Refining a minibinder against ribosomal RNA large subunit methyltransferase H

Target, from unclassified Hydrogenophilales: MKLHLLAVGHKMPGWINSGYDDYTRRMPPDLPLLLTEIKPGHRVAGEDGIKARQTEAERILTTLPAGCVPVVLDERGAQVTTRELAAWLQGWMAEGVSPAFVIGGADGLDDSVKTRAVKLLGLSKLTLPHALARVMLAEQLYRSVCIIKGHPYHRD

Starting binder, 84 residues: DEDEDEDEDEEARERLFRLLFRAMAFAMRYQDEPDANELFAEAIALFYKLEDEGEDNEPLEKELQKIIRRARAILDAIERAEAQ

Co-folded model of the target and the binder:
Amino acid sequence: MKLHLLAVGHKMPGWINSGYDDYTRRMPPDLPLLLTEIKPGHRVAGEDGIKARQTEAERILTTLPAGCVPVVLDERGAQVTTRELAAWLQGWMAEGVSPAFVIGGADGLDDSVKTRAVKLLGLSKLTLPHALARVMLAEQLYRSVCIIKGHPYHRD
Amino acid sequence: DEDEDEDEDEEARERLFRLLFRAMAFAMRYQDEPDANELFAEAIALFYKLEDEGEDNEPLEKELQKIIRRARAILDAIERAEAQ
């Protein structure tokens, strides 16, 4: 099983990349976390970003791996424990499918992406800056994989 | 060798971010606890200050150490309650 992450945004600050890479480097070889950055949609000053979100949605839907299980990050999504997230991953491993986690840009995600989602995942009750969301998701996925593998990191 | 001070400041900033991300991960794991939820809001506020490259590292490191100490205190309180 591969853990796919499609995140809107590119040219992130070095400290975001470093924080994210700390967790992906620790992933076991049989459960790699694979990032695909989605180019942000063009924004026009004074507009609400609907067109930018629609462009991003088209790019996301085109990029989704064939036969994947789309999981959209949404602040109103399911608040799950690390053990519950690990149980999701174990279920997908048993089904022979790979999840694709989707993180929107600054204006969020178009409904066309959310409609494709098998699950909506909420990382926090508080709204996260979208650039931070990829680092926090990577940490939660690594911790969940540690539960699956019995690695002591998950008890920290 | 003349650029080592710039590299040291950048390394220090990245170290602060890594520590902050760990504190945030702790706070997210316990977000049903009111004290941990407050800590998470403070960590987000510090994240924005660290994102501003015009801010000095030393005051921000002091704020981060307070967050870390509070995270440990919250964890200790949770463990005491579970032992009873």
């Amino acid at each position: 099983m591969k853990l796919h992450l499609l995140a809107v945004g590119h040219k992130m600050p070095g400290w975001i990349n470093s924080g994210y890479d700390d967790y992906t480097r620790r992933m076991p070889p049989d459960l790699p976390l694979l990032l695909t950055e989605i180019k942000p949609g063009h924004r026009v000053a004074g507009e609400d970003g609907i067109k930018a979100r629609q462009t991003e949605a088209e790019r996301i839907l085109t990029t989704l791996p064939a036969g994947c299980v789309p999981v959209v990050l949404d602040e109103r999504g399911a608040q799950v424990t690390t053990r519950e997230l690990a149980a999701w991953l174990q279920g997908w491993m048993a089904e022979g499918v790979s999840p694709a986690f989707v993180i929107g840009g600054a204006d969020g995600l178009d409904d066309s992406v959310k409609t494709r989602a098998v699950k909506l995942l909420g990382l926090s009750k508080l709204t996260l800056p979208h650039a931070l969301a990829r680092v926090m998701l990577a940490e939660q996925l690594y911790r969940s994989v540690c539960i699956i593998k019995g690695h002591p990191y998950h008890r920290d | 060798d003349e650029d080592e001070d710039e590299d040291e400041d950048e390394e220090a900033r990245e170290r602060l971010f890594r520590l902050l991300f760990r504190a945030m991960a702790f706070a997210m794991r316990y977000q049903d606890e009111p004290d941990a939820n407050e800590l998470f809001a403070e960590a987000i506020a510090l994240f924005y200050k660290l994102e501003d490259e015009g801010e000095d590292n030393e005051p921000l490191e002091k704020e981060l150490q307070k967050i870390i100490r509070r995270a440990r205190a919250i964890l200790d309180a949770i463990e005491r309650a579970e032992a009873q």

The site centres on a nonpolar stretch of target helix, L132, V135 and M136, with W15 on one side and a loop from L123 to P129 on the other. Charged D22, K125, E139 and R143 line its edges. The binder meets it with F17, F21, M24 and M28 from helix 1 and F40, I44 and F47 from helix 2. All structures and binding changes here are computed, and none has been confirmed by measurement. Each mutant is built on the running best and compared with it, and mutations always refer to binder residues.

1. Given F21E + Q31H, the model would expect diminished binding. No reliable bound arrangement emerges. F21 had rested on target G19, L132, V135 and M136, while loop residue Q31 hydrogen-bonded to target Q79 and the K125 backbone. Putting a charge on that nonpolar surface is probably costly, though either mutation could contribute. The starting design stays.

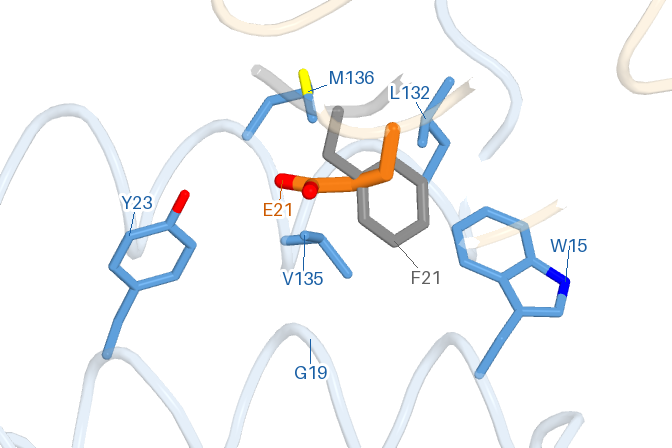
F21E near target W15, L132, V135 and M136, with the old side chain gray, the new one orange and target residues blue. Here and below, any dashes link polar atoms that lie close in one sampled model; some don't hold up in repeat predictions, and the text doesn't count them.

2. Introduce E33D and what you get is a predicted improvement in binding. Neither acid at this loop position keeps a contact with the target. Elsewhere, binder I44 gains target L128 and binder L50 gains target W15. The shorter side chain may help settle the loop, but the contacts offer no direct explanation. This mutant becomes the running best.

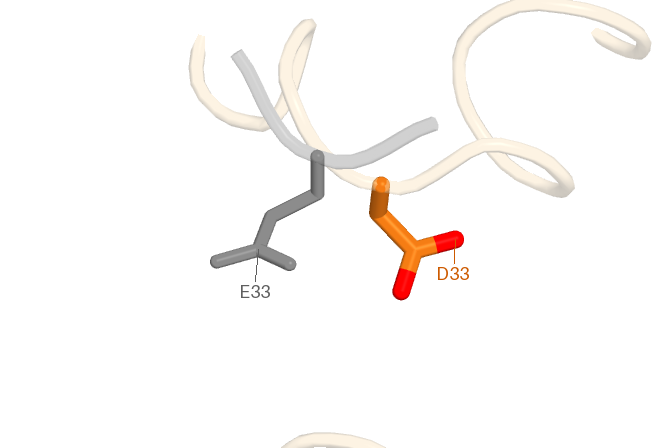
E33D, with no target residue near enough to be drawn.

3. Predicted affinity after M24F + M28L: reduced. F24 covers target L132 and M136, as methionine did. L28 keeps target S124 and M136 but gives up L123 and Q140, so a branched leucine may lack the reach that this part of the site calls for. Both mutations are dropped.

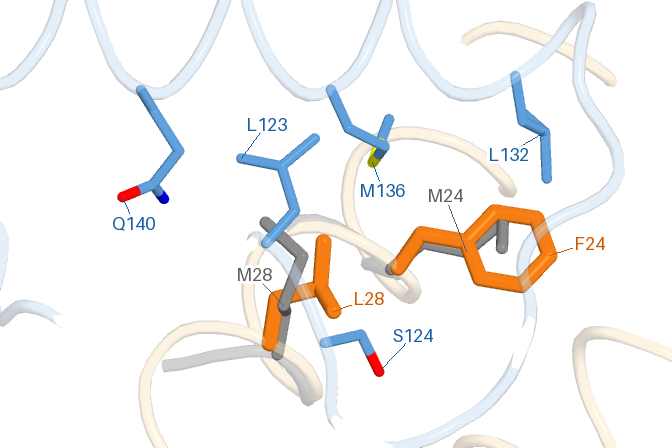
M24F + M28L among target L123, S124, L132, M136 and Q140.

4. Given M24F alone, the model would expect essentially unaltered binding. The ring again lies on target L132 and M136, while neighbouring binder F21 loses M136. This suggests that the previous decline came from M28L or from the pairing. The running best keeps M24.

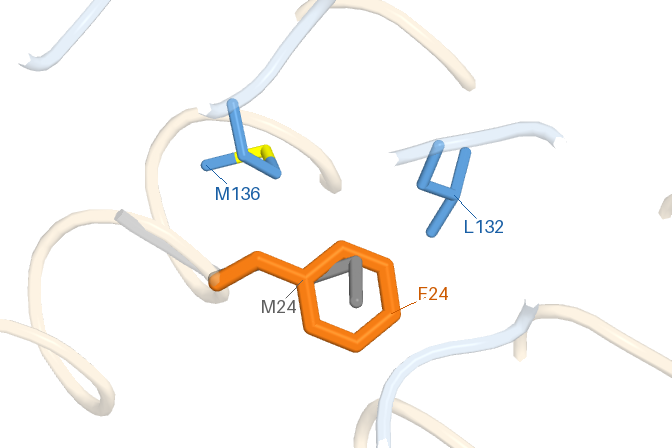
M24F beside target L132 and M136.

5. Introduce F17Y + R22N and predicted binding falls sharply. Y17 still lies against target W15. N22 only grazes target Y23, and it relieves the closeness of binder R22 to the like-charged target R26. However, binder F21 trades target G19 and L132 for Y23 and E139, suggesting that helix 1 has slipped from its nonpolar seat. The pair is discarded.

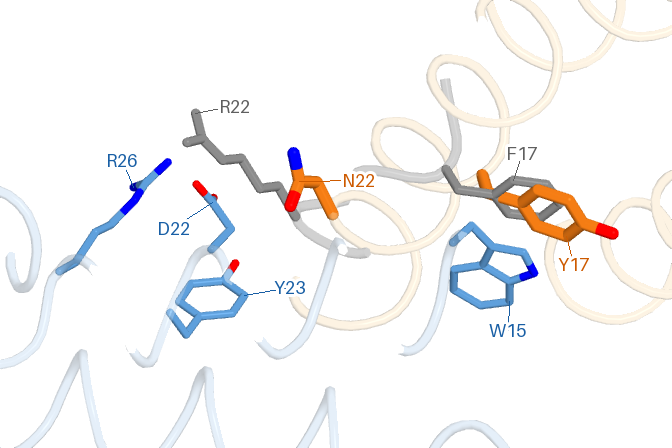
F17Y + R22N near target W15, D22, Y23 and R26.

6. Predicted affinity after R18Y + R22S: reduced. Binder R18 had hydrogen-bonded to target S18 and leaned on the acidic D22, a natural neighbour for arginine. Neither new residue holds a contact, and binder F21 again moves toward target Y23 and E139, this time leaving W15 and G19. Both arginines stay.

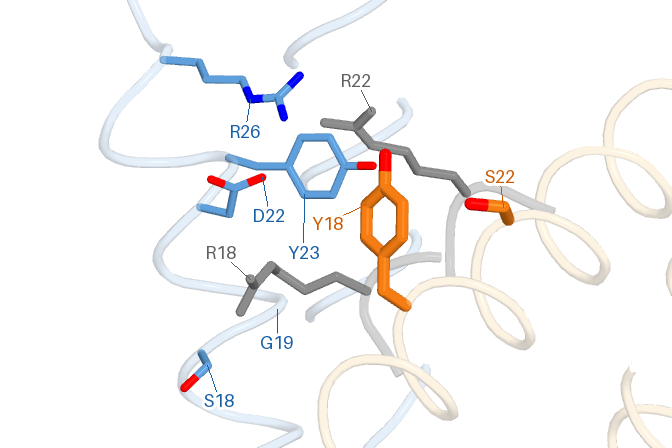
R18Y + R22S facing target S18, G19, D22, Y23 and R26.

7. Given A25Y + F40K, the model would expect diminished binding. Y25 keeps alanine's contact with target E139 and adds a hydrogen bond to R143. In helix 2, K40 hydrogen-bonds to target S124 and still meets L126, but loses L128. The polar gains may not repay the loss of a ring over these leucines. Neither mutation is kept.

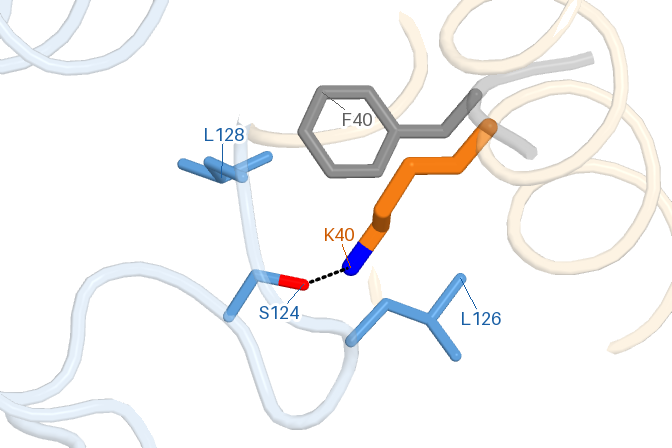
F40K at target S124, L126 and L128.

8. Introduce F17E + F40L and the prediction is a large decline in binding. E17 still touches target W15, but now offers a charge to its aromatic ring. L40 retains target L126 and loses S124 and L128. Both mutations shrink the nonpolar surface on offer, and their shares of the loss cannot be separated. The running best stands.

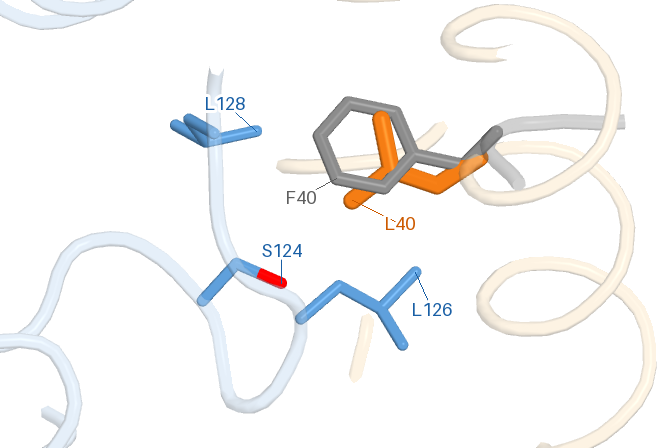
F40L next to target S124, L126 and L128.

9. Predicted affinity after F17Y + A81K: improved. Y17 preserves the aromatic contact with target W15, position 81 in helix 3 has no lasting contact before or after, and binder F47 picks up target A131. These small changes do not reveal which mutation helps. Since Y17 is tolerated here, R22N becomes the likelier cause of the loss in mutant 5. Both mutations join E33D in the running best.

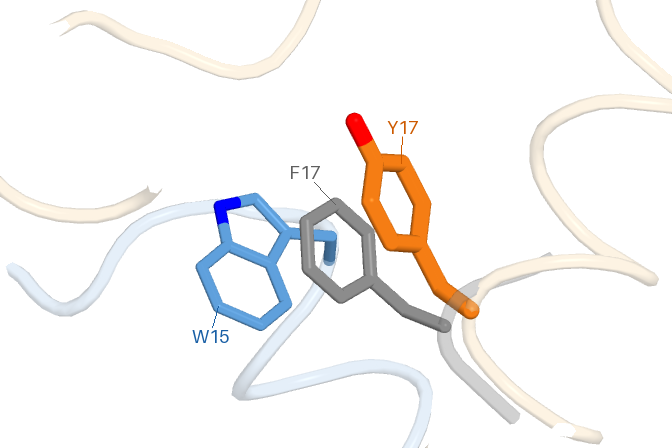
F17Y against target W15.

10. Given Y17F + R29E, the model would expect diminished binding. Restored F17 stays on target W15. R29 had formed a salt bridge with target E139 while sitting close to the like-charged R143, whereas E29 bridges to R143 and R155. That looks attractive locally, but binder Q31 loses its hydrogen bonds to target Q79 and the K125 backbone, which may outweigh it. Y17 and R29 remain.

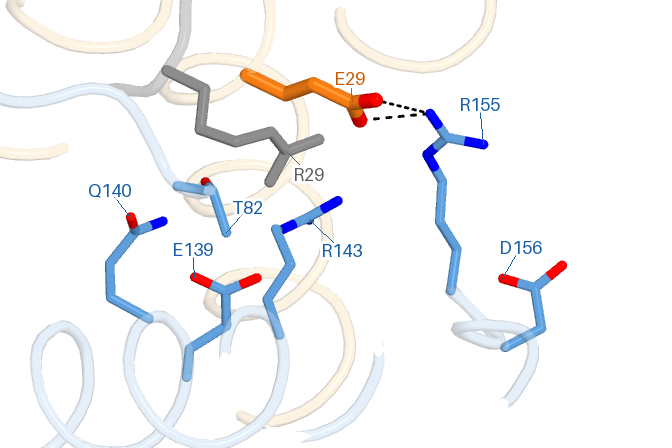
R29E among target E139, R143, R155 and D156.

11. Introduce N37L + E51M and what you get is a predicted improvement in binding. Both positions lie in helix 2. N37 only brushed target L126, and L37 now rests firmly on it. E51 skimmed target W15, I16, P129 and A131, while M51 nestles against P13, W15 and I16. Each mutation puts a nonpolar side chain on a nonpolar patch, which plausibly explains the joint gain. Both enter the running best.

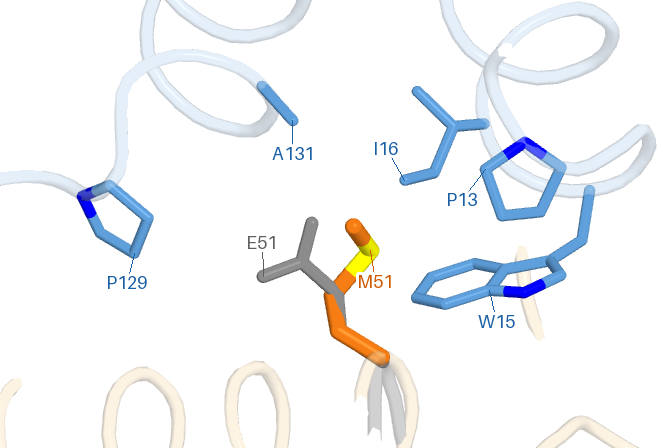
E51M near target P13, W15, I16, P129 and A131.

12. Predicted affinity after M24F on this new background: reduced. The ring meets the same target L132 and M136, but binder A25 loses M136 and binder Q31 loses its hydrogen bonds to target Q79 and S124. A rigid ring seems to make its neighbours adjust, which cost little in mutant 4 and costs more here. M24 stays.

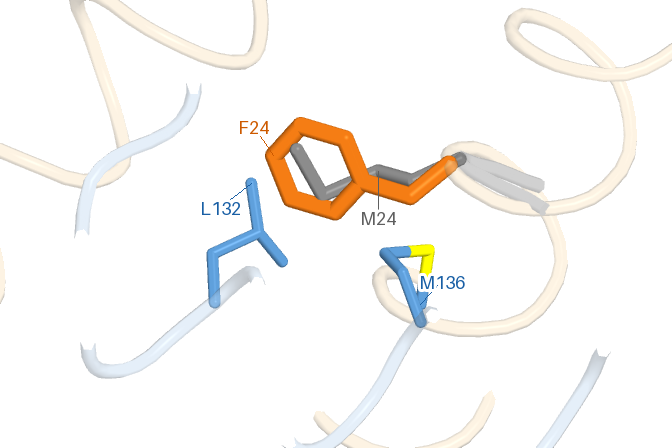
M24F over target L132 and M136.

13. Given R22L + R29L, the model would expect greatly diminished binding. L22 loses arginine's faint contact with target Y23. L29 gives up the salt bridge to target E139 and merely brushes T82 and R143, a polar edge that offers leucine little. Binder F21 shifts toward target Y23 and E139, as in the earlier mutants lacking R22. The pair is dropped.

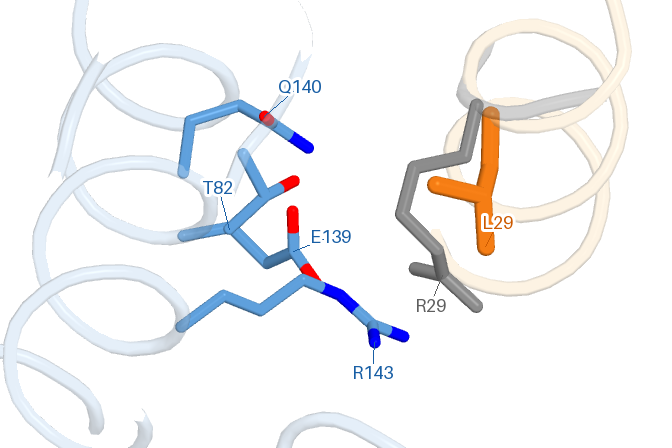
R29L beside target T82, E139, Q140 and R143.

14. Introduce F47Y and predicted binding declines. In helix 2, F47 sits among target W15, I16, P129, A131 and L132. Tyrosine keeps these except A131, and binder I44 loses target P129. The added hydroxyl finds no hydrogen-bond partner on the target and probably fits poorly in so nonpolar a pocket. F47 is retained.

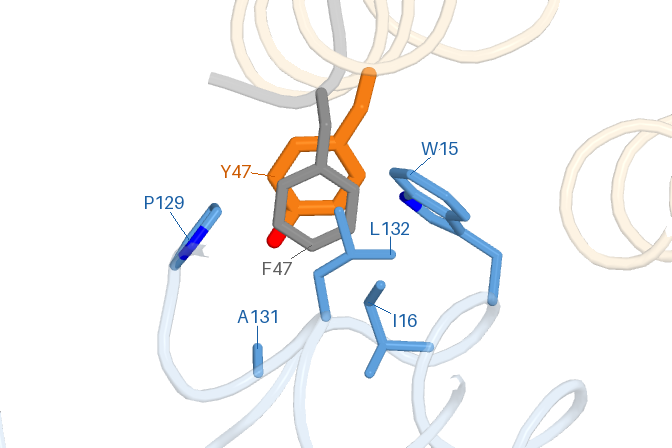
F47Y amid target W15, I16, P129, A131 and L132.

15. Predicted affinity after F21W + F47A: reduced. W21 touches the same target residues as phenylalanine, so its extra bulk brings no new partner. A47 keeps target W15 and L132 but no longer reaches I16, P129 or A131, likely leaving the pocket underfilled. Binder I44 and M51 pick up target L132 and P129 respectively, apparently without making up the difference. Both phenylalanines stay.

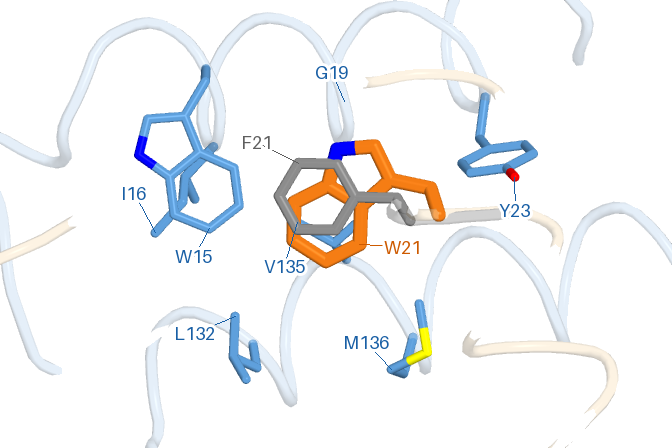
F21W among target W15, I16, G19, L132, V135 and M136.

16. Given E14I, the model would expect little change in binding. E14 in helix 1 has no stable target contact, and isoleucine only grazes target S18. Unlike positions 37 and 51, this one seems to have no nonpolar patch within easy reach. The mutation is not carried forward.

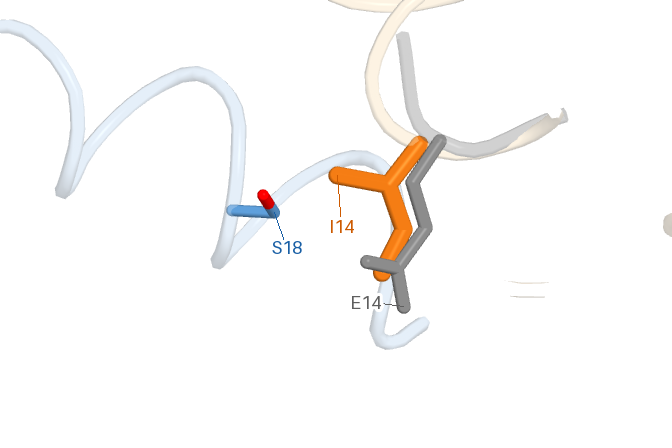
E14I near target S18.

17. Introduce R18Y + F40W and what you get is a steep predicted decline in binding. W40 covers target L126 and L128 just as F40 did, while Y18 loses the contact with target D22. Binder F21 leaves target W15, G19 and L132 for Y23 and E139. The similar shift in mutant 6 casts suspicion on R18Y, although it is never tested alone. The running best is unchanged.

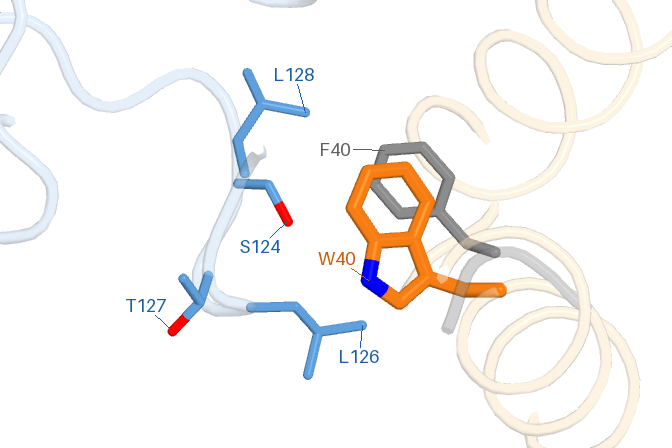
F40W by target S124, L126, T127 and L128.

18. Predicted affinity after M24Y: greatly reduced. Methionine lay on target L132 and M136, but tyrosine yields no dependable model of the complex. Since phenylalanine here was neutral or unfavourable, a plausible reading is that a ring is already a tight fit and a polar hydroxyl on top cannot be accommodated. M24 is kept.

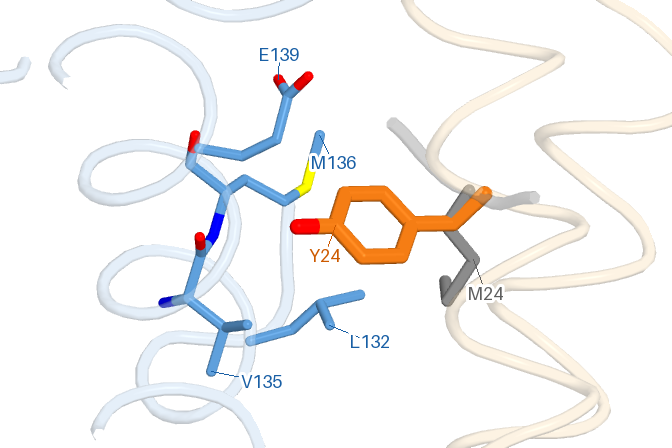
M24Y near target L132, V135, M136 and E139.

The best design overall is mutant 11, which carries F17Y + E33D + N37L + E51M + A81K. It has a confidently modelled interface and is predicted to bind far better than the starting design.

Final binder: DEDEDEDEDEEARERLYRLLFRAMAFAMRYQDDPDALELFAEAIALFYKLMDEGEDNEPLEKELQKIIRRARAILDAIERKEAQ

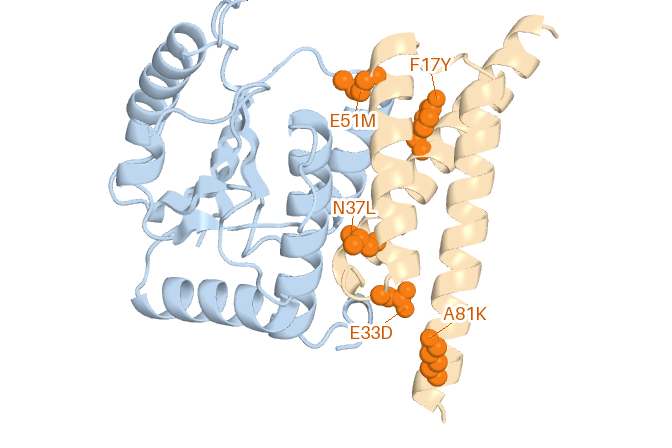
The final complex, with the target pale blue, the binder pale orange and side chains that differ from the start shown as orange spheres.

For this target, the predictions favor a nonpolar core of well-fitted side chains. Binder F21 spans target W15 to M136, F47 fills the pocket by P129 and L132, and flexible methionines at 24 and 28 lie on M136. The core extends through F40 and I44 over target L126 and L128, L37 on L126, and an aromatic residue at 17 and M51 on W15.

At the rim, the predictions favor polar partners: binder R18 by target D22, R29 with E139, Q31 with Q79, S124 and the K125 backbone, and D32 with K125. Binder R22 also seems worth keeping despite its scant contacts, since every paired mutant that replaces it fares worse. D33 and K81 belong to improved designs without any lasting target contact.

The predictions argue against tyrosine at 24 or 47 and give no reason to put phenylalanine at 24. On the weaker evidence of paired mutations, also avoid charges at 17, 21 or 40, small side chains in place of core rings, and rim changes that draw binder F21 off its nonpolar seat.